The target is a carbonic anhydrase from a Planctomycetota bacterium.

Target sequence: MLNSDTPQTFATAVNCMDGRVQTSVMVFAKARFGVDYVDMVTEAGAVANINEGVRRHVEISVQAHSSKGIVVAAHADCAGNPISDDEQKEQCREAARILKSDWPEMEVISIWEPLDGHLEILEY

Starting minibinder sequence: NESFENLVLRLQEKFKVVVAKDEDGNYQLALQAEDKDGEIFYILLDYDKEEDELTLKRVKAKESSDEIVEKIAKKIKESKGIKSVNIINVEIVN

Predicted complex (target, then binder):
């Protein structure tokens, strides 16, 4: 068993505040980037609202925690935003393009959470 | 690594992608598959970016899954997007 002296590593997740997606997005980011922790940057309708606040928190994760990569996630069953799943996926792809433009050296991955136990990586 | 992401994009057309723990307790991307007897099993996608090597780890699988895993490995090798592909069996203790 390794002791706690090893350096701690981080990734960044940008997703909705909806509690149903937090665990799955965190676990995906851990698996994809091989990290100990994930900084969860949440916002209501995050994929449609990459605002200054979201960017400020991502910047802290990237700079202060040396984030290994960024995941941005959209999810199904958004009762307060009744647009089609395809439209939500496209919002997620656009959010990924915005984040990649802001941090061009970072790996940015967009994912879809249909809330049925699986996930989908989106091509953007 | 664009070749690994493109592989996952193609695989998710036929398989559900999930996240599962490997034999060391680390999270890995995995495919949920069904063997010829209709039983669900998982294939961990352990990709080594430095060596461009993919290891398919079968979890909770019977021999009835052999044909499916071999077909997946063959198709990955034929695409030539990844340098090498290995298959091993792993057991998760829990």

Every structure and binding outcome here comes from computed models, not from measurement.

## Step 1: Positions 19, 24, 36 and 54

The binder mutations are valine 19 to phenylalanine, aspartate 24 to glycine, lysine 36 to aspartate and leucine 54 to tyrosine. The starting design, our baseline, has no reliable placement on the target, so its contacts are unknown. Compared with it, these mutations produce looser predicted binding. The variant's placement is also uncertain, leaving no structural explanation.

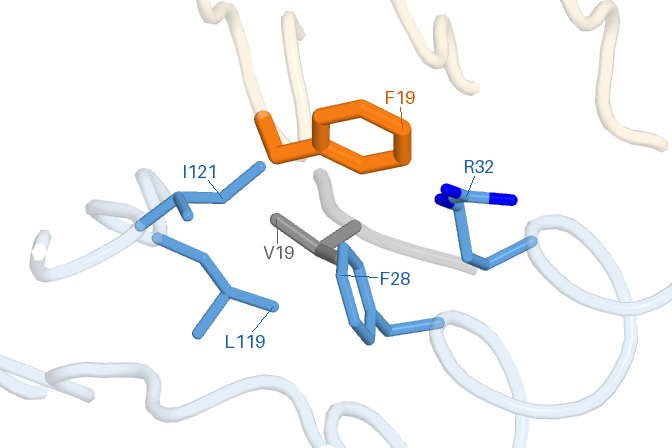
Binder valine 19 to phenylalanine, superposed, with the old side chain gray, the new one orange and target Phe28, Arg32, Leu119 and Ile121 blue. In every panel, a dashed line is a polar contact in that particular model; the text counts only contacts that most of the models share.

## Step 2: Positions 8, 12 and 17

The binder's first helix takes valine 8 to tryptophan and glutamine 12 to methionine, and its first strand takes valine 17 to phenylalanine. With these mutations, predicted binding holds roughly steady. The added hydrophobic bulk yields no defined interface, and the baseline stays.

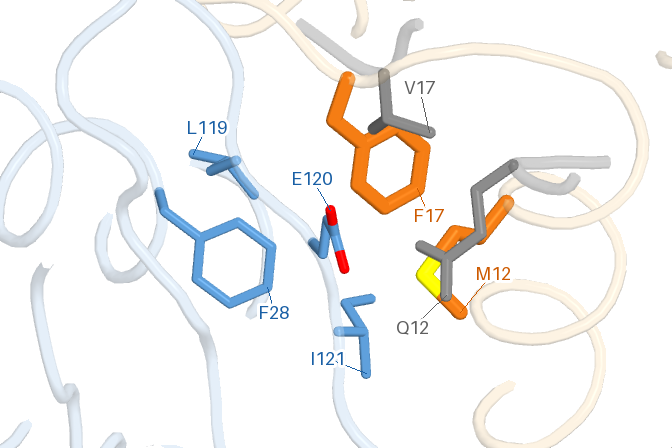
Binder valine 17 to phenylalanine and glutamine 12 to methionine, with target Phe28, Leu119, Glu120 and Ile121.

## Step 3: Positions 5 and 29

Two binder side chains shorten: glutamate 5 to aspartate in the first helix, and leucine 29 to valine in the second strand. The pair appears to compromise predicted binding. Without a trustworthy complex, we cannot say why.

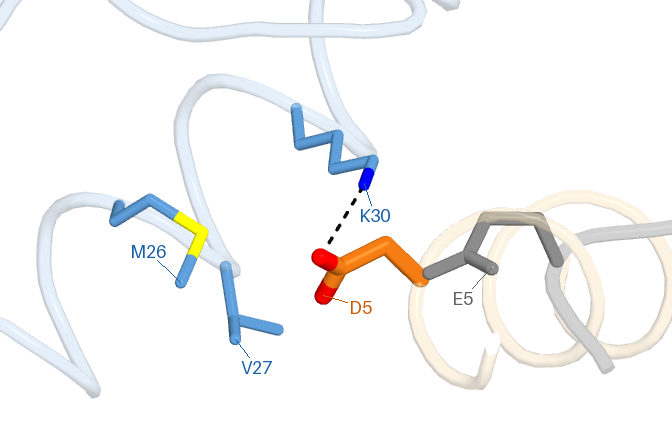
Binder glutamate 5 to aspartate, superposed, with target Met26, Val27 and Lys30.

## Step 4: Positions 8, 9, 17 and 29

The binder takes valine 8 to alanine, leucine 9 to tyrosine, valine 17 to isoleucine and leucine 29 to methionine. Reshaping these hydrophobic positions produces looser predicted binding than the baseline. The models again offer no dependable contacts.

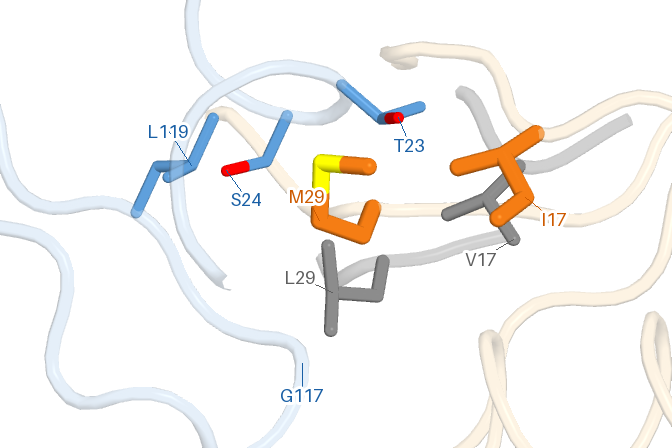
Binder leucine 29 to methionine and valine 17 to isoleucine, superposed, with target Thr23, Ser24, Gly117 and Leu119.

## Step 5: Positions 19, 29 and 49

The binder mutations are valine 19 to alanine and leucine 29 to methionine in the strands, and lysine 49 to tyrosine in a loop. With them, predicted binding weakens. The binder's position remains unresolved, as does the cause.

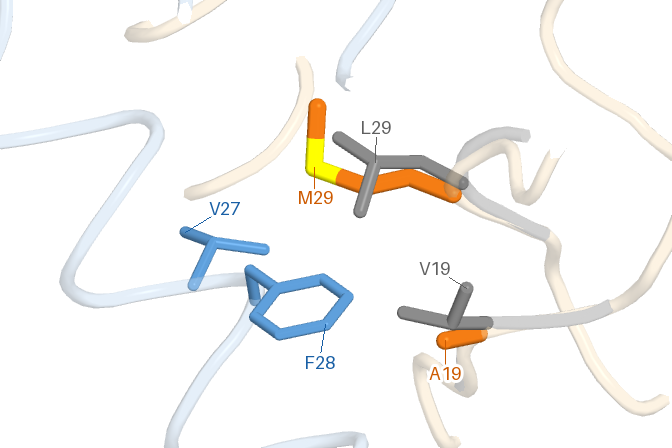
Binder valine 19 to alanine and leucine 29 to methionine, superposed, with target Val27 and Phe28.

## Step 6: Positions 16 and 19

Lysine 16 to leucine removes a charge from a binder loop, and valine 19 to isoleucine slightly enlarges a strand residue. Together they appear to compromise predicted binding. Greater hydrophobicity does not settle the binder on a site.

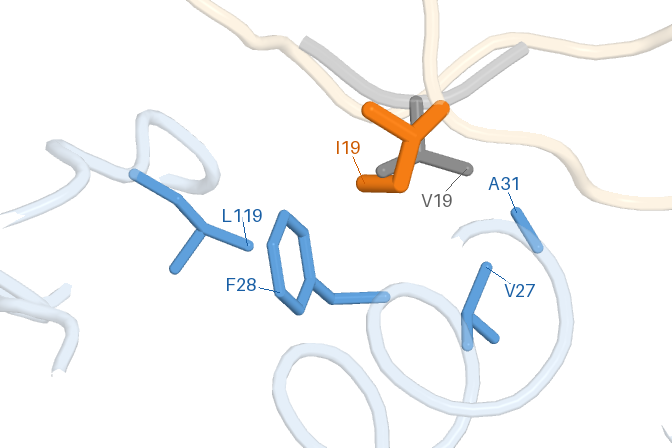
Binder valine 19 to isoleucine, with target Val27, Phe28, Ala31 and Leu119.

## Step 7: Positions 12, 18 and 19

The binder takes glutamine 12 to lysine, valine 18 to threonine and valine 19 to glutamate, making its first strand more polar. This set produces looser predicted binding, with no credible interface to interpret. The starting design remains the baseline.

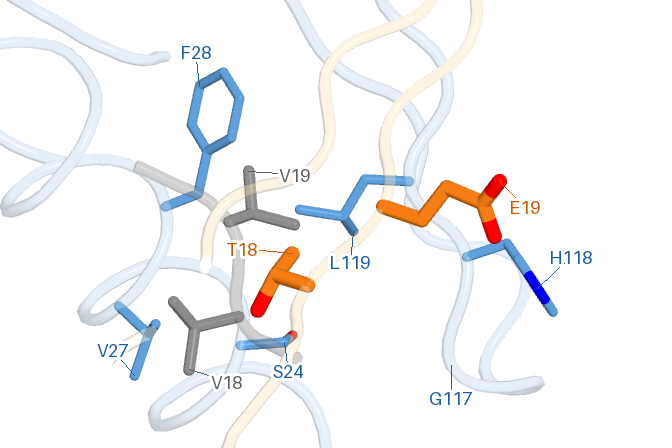
Binder valine 19 to glutamate and valine 18 to threonine, superposed, with target Ser24, Val27, Phe28, His118 and Leu119.

## Step 8: Positions 5 and 8

Both mutations lie in the binder's first helix, where contacts are so far undefined: glutamate 5 to aspartate and valine 8 to leucine. With this pair, predicted binding improves greatly, and the variant becomes the baseline.

An interface now emerges. Binder Asp5 forms a salt bridge with target Arg32, despite the like charge of target Glu107 nearby, and binder Leu8 rests against target Ile121. A charge pair beside a hydrophobic contact plausibly anchors the helix. Asp5 also appeared in step 3, so it does not guarantee a gain, and Leu8 is never tested alone.

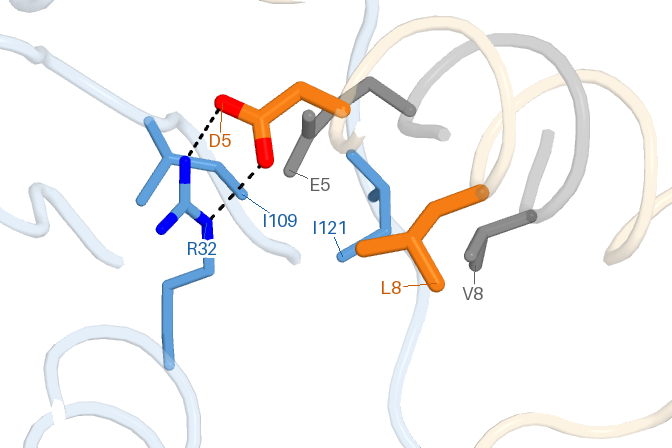
Binder glutamate 5 to aspartate and valine 8 to leucine, with target Arg32, Ile109 and Ile121.

## Step 9: Positions 5, 12 and 19

The binder mutations are aspartate 5 to glutamate, glutamine 12 to lysine and valine 19 to proline. In the baseline, Asp5 pairs with target Arg32, Gln12 hydrogen-bonds to the backbone of target Ile121, and Val19 lies against target Val27 and Phe28. The set appears to compromise predicted binding.

The binder docks differently: Glu5 meets target Arg20 and Thr23, Lys12 meets target Thr23 and Val27, and Pro19 meets target Phe28 and Ala31. Disturbing several anchors at once may explain the move, and proline, lacking a backbone NH, often disrupts strands.

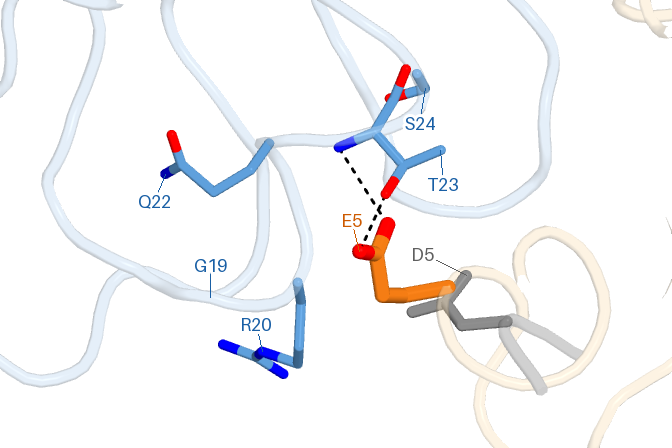
Binder aspartate 5 to glutamate, superposed, with target Arg20, Gln22, Thr23 and Ser24.

## Step 10: Positions 2, 9, 35 and 49

The binder takes glutamate 2 to arginine, leucine 9 to lysine, aspartate 35 to threonine and lysine 49 to valine. Glu2 and Asp35 have no lasting contacts, Leu9 touches target Ile121 and Glu123, and Lys49 forms a salt bridge with target Glu107. The set produces tighter predicted binding, and all four mutations enter the baseline.

The binder shifts. Lys9 hydrogen-bonds to the backbone of target Ile121 and Leu122, while Val49 contacts target Phe33 and Gly34. Binder Arg2, Asp5, Asn6 and Lys9 gather around target Tyr124, and Thr35 stays clear. These gains seem to outweigh the lost salt bridge, Arg2's proximity to positive target Arg32 and Lys100, and some lost packing by binder Val19 and Tyr27.

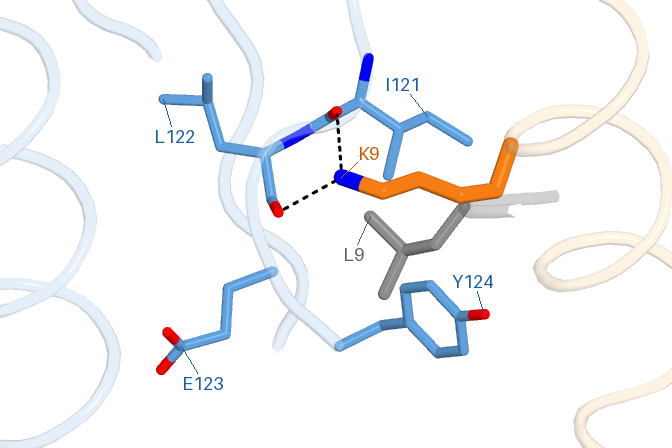
Binder leucine 9 to lysine, with target Ile121, Leu122, Glu123 and Tyr124.

## Step 11: Positions 5, 16 and 49

The binder mutations are aspartate 5 to glutamate, lysine 16 to aspartate and valine 49 to alanine. The old residues touch target Arg32 and Tyr124, His118, and Phe33 and Gly34, respectively. With these mutations, predicted binding weakens sharply, and no reliable complex remains. The longer acid, reversed charge and smaller hydrophobic group could each contribute.

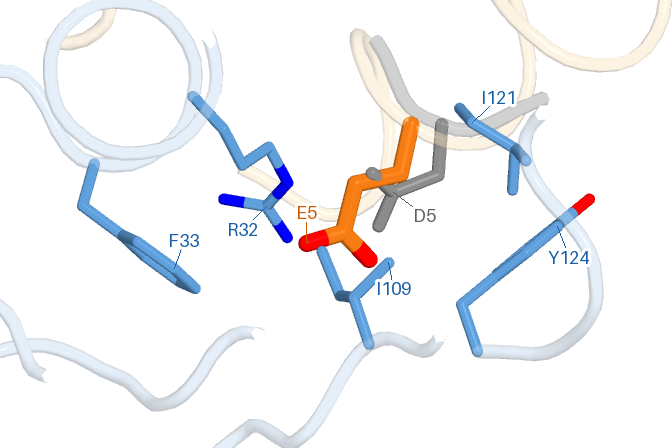
Binder aspartate 5 to glutamate, superposed, with target Arg32, Phe33, Ile109, Ile121 and Tyr124.

## Step 12: Positions 17 and 47

The binder's strands take valine 17 to arginine and tyrosine 47 to phenylalanine. Val17 lies against target Leu119 and shares a backbone hydrogen bond with it, while Tyr47 only grazes target Ala31. The pair appears to compromise predicted binding severely.

The placement becomes uncertain. Arginine is the likelier cause, since it brings a long, charged side chain to a hydrophobic contact, but it is not tested alone.

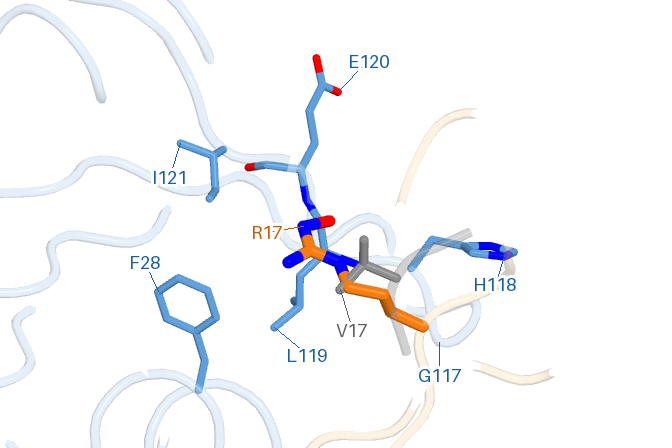
Binder valine 17 to arginine, with target Phe28, His118, Leu119 and Ile121.

## Step 13: Positions 4, 9 and 17

The binder takes phenylalanine 4 to valine, lysine 9 to glutamate and valine 17 to alanine. Phe4 leans on target Arg32, Lys9 engages target Tyr124 and the Ile121–Leu122 backbone, and Val17 contacts target Leu119. These mutations produce much looser predicted binding.

The model no longer settles on an interface. Smaller side chains probably give up packing, and glutamate cannot replace lysine as a hydrogen-bond donor to backbone carbonyls.

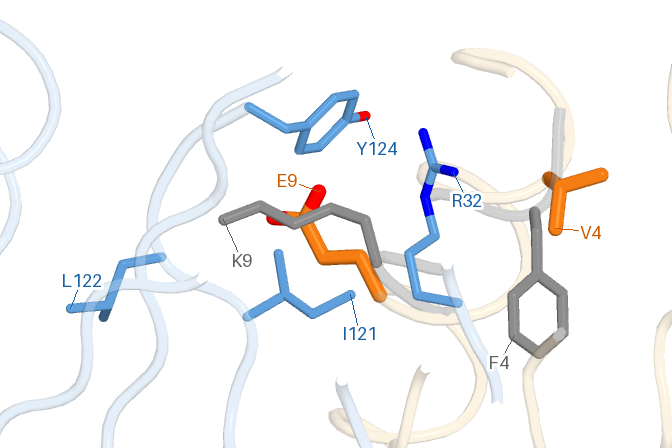
Binder lysine 9 to glutamate and phenylalanine 4 to valine, superposed, with target Arg32, Ile121, Leu122 and Tyr124.

## Step 14: Positions 24, 27 and 80

The binder mutations are aspartate 24 to asparagine, tyrosine 27 to asparagine and lysine 80 to glycine. Tyr27, in the second strand, touches target Thr23, while the two loop residues make no persistent contact. With this set, predicted binding improves, giving a new baseline.

Binder Asn27 just brushes target Thr23 and Val27, and Asn24 and Gly80 remain off the interface. The contacts do not explain the gain.

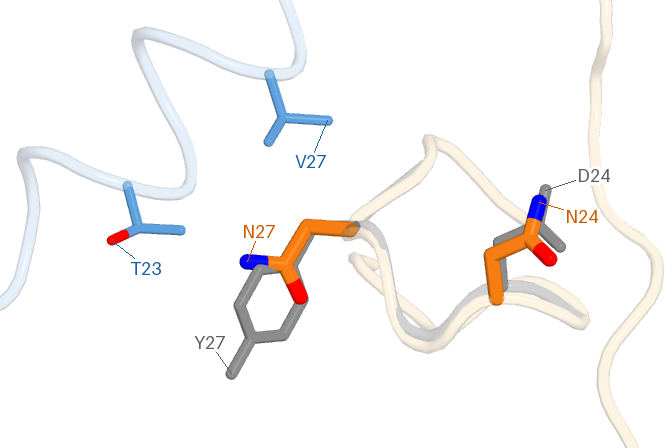
Binder tyrosine 27 to asparagine and aspartate 24 to asparagine, with target Thr23 and Val27.

## Step 15: Positions 18 and 49

The binder takes valine 18 to leucine and valine 49 to glutamate. These valines contact target His118 and Phe33, respectively. The pair appears to compromise predicted binding heavily.

Leu18 still reaches His118, but Glu49 leaves Phe33, and the binder shifts. Binder Gln32 gains a hydrogen bond to target His118, while binder Arg2, Asp5 and Lys9 each lose contact in some form. A carboxylate probably suits Phe33 poorly, though Leu18 may also drive the shift.

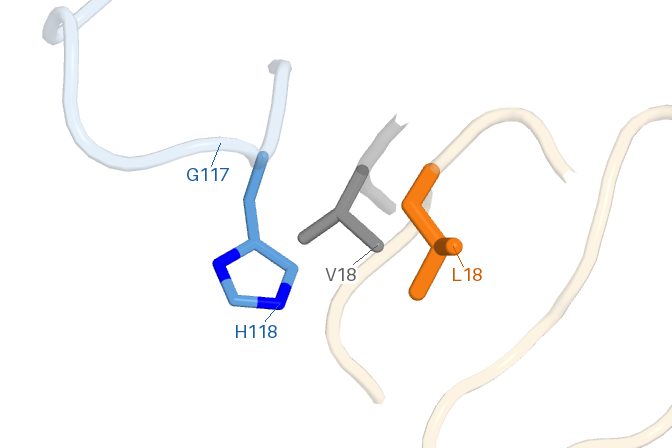
Binder valine 18 to leucine, with target Gly117 and His118.

## Step 16: Positions 1, 2, 19 and 49

The binder mutations are asparagine 1 to tyrosine, arginine 2 to isoleucine, valine 19 to threonine and valine 49 to tryptophan. Asn1's backbone hydrogen-bonds to target Arg32 and Glu107. Arg2 touches target Tyr124, Val19 target Ser24 and Val27, and Val49 target Phe33. The set produces far looser predicted binding.

The docking becomes unreliable. The large rings may crowd the region around target Arg32 and Phe33, but the mutations cannot be separated.

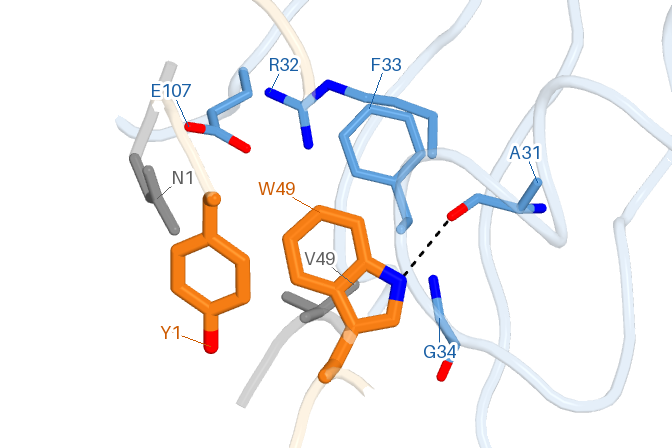
Binder valine 49 to tryptophan and asparagine 1 to tyrosine, with target Ala31, Arg32, Phe33 and Glu107.

## Step 17: Positions 5, 47 and 49

The binder takes aspartate 5 to glutamate, tyrosine 47 to phenylalanine and valine 49 to leucine. Asp5 engages target Arg32 and Tyr124, Tyr47 skims target Ala31, and Val49 contacts target Phe33. With these mutations, predicted binding weakens.

Leu49 keeps its contact, while Phe47 has none. Glu5 retains the salt bridge but trades target Tyr124 for Ile109 and approaches target Glu107, whose hydrogen bond with binder Asn1 disappears. Charge repulsion may outweigh new packing by binder Phe4 and Leu29.

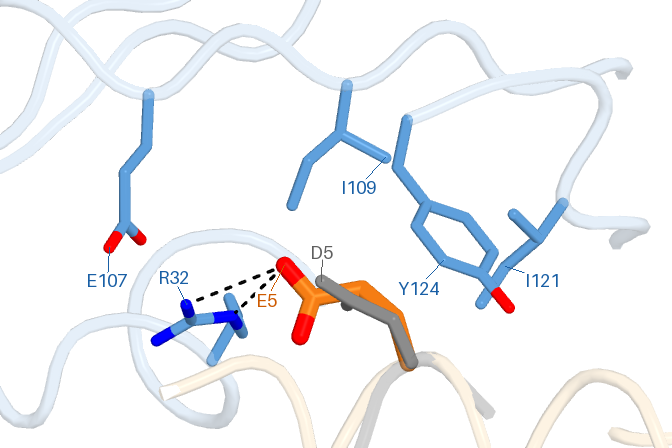
Binder aspartate 5 to glutamate, with target Arg32, Glu107, Ile109 and Tyr124.

## Step 18: Positions 5, 6 and 49

The binder mutations are aspartate 5 to glutamate, asparagine 6 to aspartate and valine 49 to lysine. Asp5 pairs with target Arg32, both it and Asn6 touch target Tyr124, and Val49 meets target Phe33. The set appears to compromise predicted binding greatly.

Glu5 keeps its salt bridge but again nears target Glu107, Asp6 disengages, and Lys49 hardly reaches Phe33. Binder Arg2 also leaves Tyr124, and Lys9 loses its hydrogen bond to target Ile121. Unravelling of the cluster around Tyr124 probably contributes to the decline.

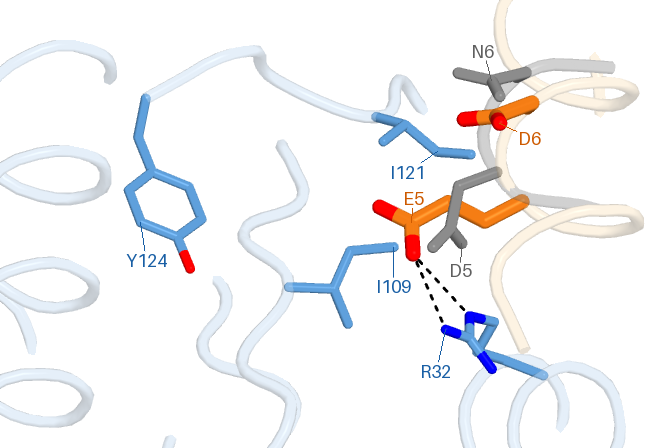
Binder aspartate 5 to glutamate and asparagine 6 to aspartate, with target Arg32, Ile109, Ile121 and Tyr124.

## What the target favors

The best design comes from step 14 and carries the mutations of steps 8, 10 and 14. Its interface is confidently modelled, and its predicted binding far exceeds that of the start.

Final sequence: NRSFDNLLKRLQEKFKVVVAKDENGNNQLALQAETKDGEIFYILLDYDVEEDELTLKRVKAKESSDEIVEKIAKKIKESGGIKSVNIINVEIVN

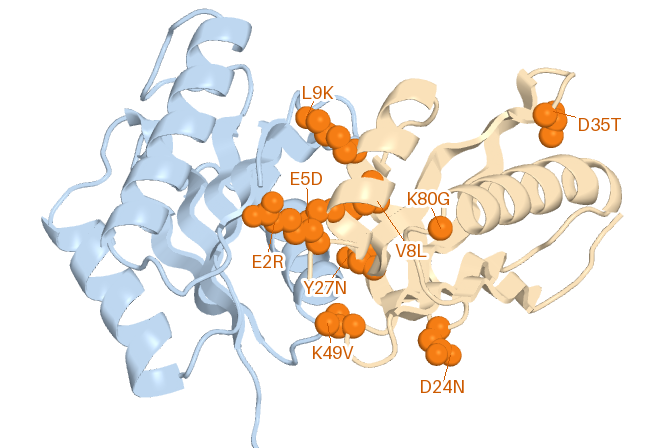
The final complex, with the target pale blue, the binder pale orange and side chains that differ from the start as orange spheres.

Because mutations always come in groups, preferences at single positions are inferences. On the binder's first helix, the predictions favor a short acid at position 5, facing target Arg32 alongside binder Phe4, and leucine at position 8 against target Ile121. Binder Lys9 and Gln12 supply hydrogen-bonding side chains for the target backbone around Ile121, while binder Arg2, Asp5, Asn6 and Lys9 surround target Tyr124.

Elsewhere, the predictions favor modest hydrophobic side chains on the binder: Val17 against target Leu119, Val18 against His118, Val19 against Ser24 and Val27, Leu29 against Phe28 and Ala31, and Val49 against Phe33.

They disfavor the combinations that lengthen the binder's acid at position 5 toward target Glu107, put acids at binder positions 6, 9 or 16, charge or shrink Val17, or replace Val19. Once the binder is seated, every tested set that replaces Val49 also lowers predicted binding, whether the newcomer is smaller, larger or charged.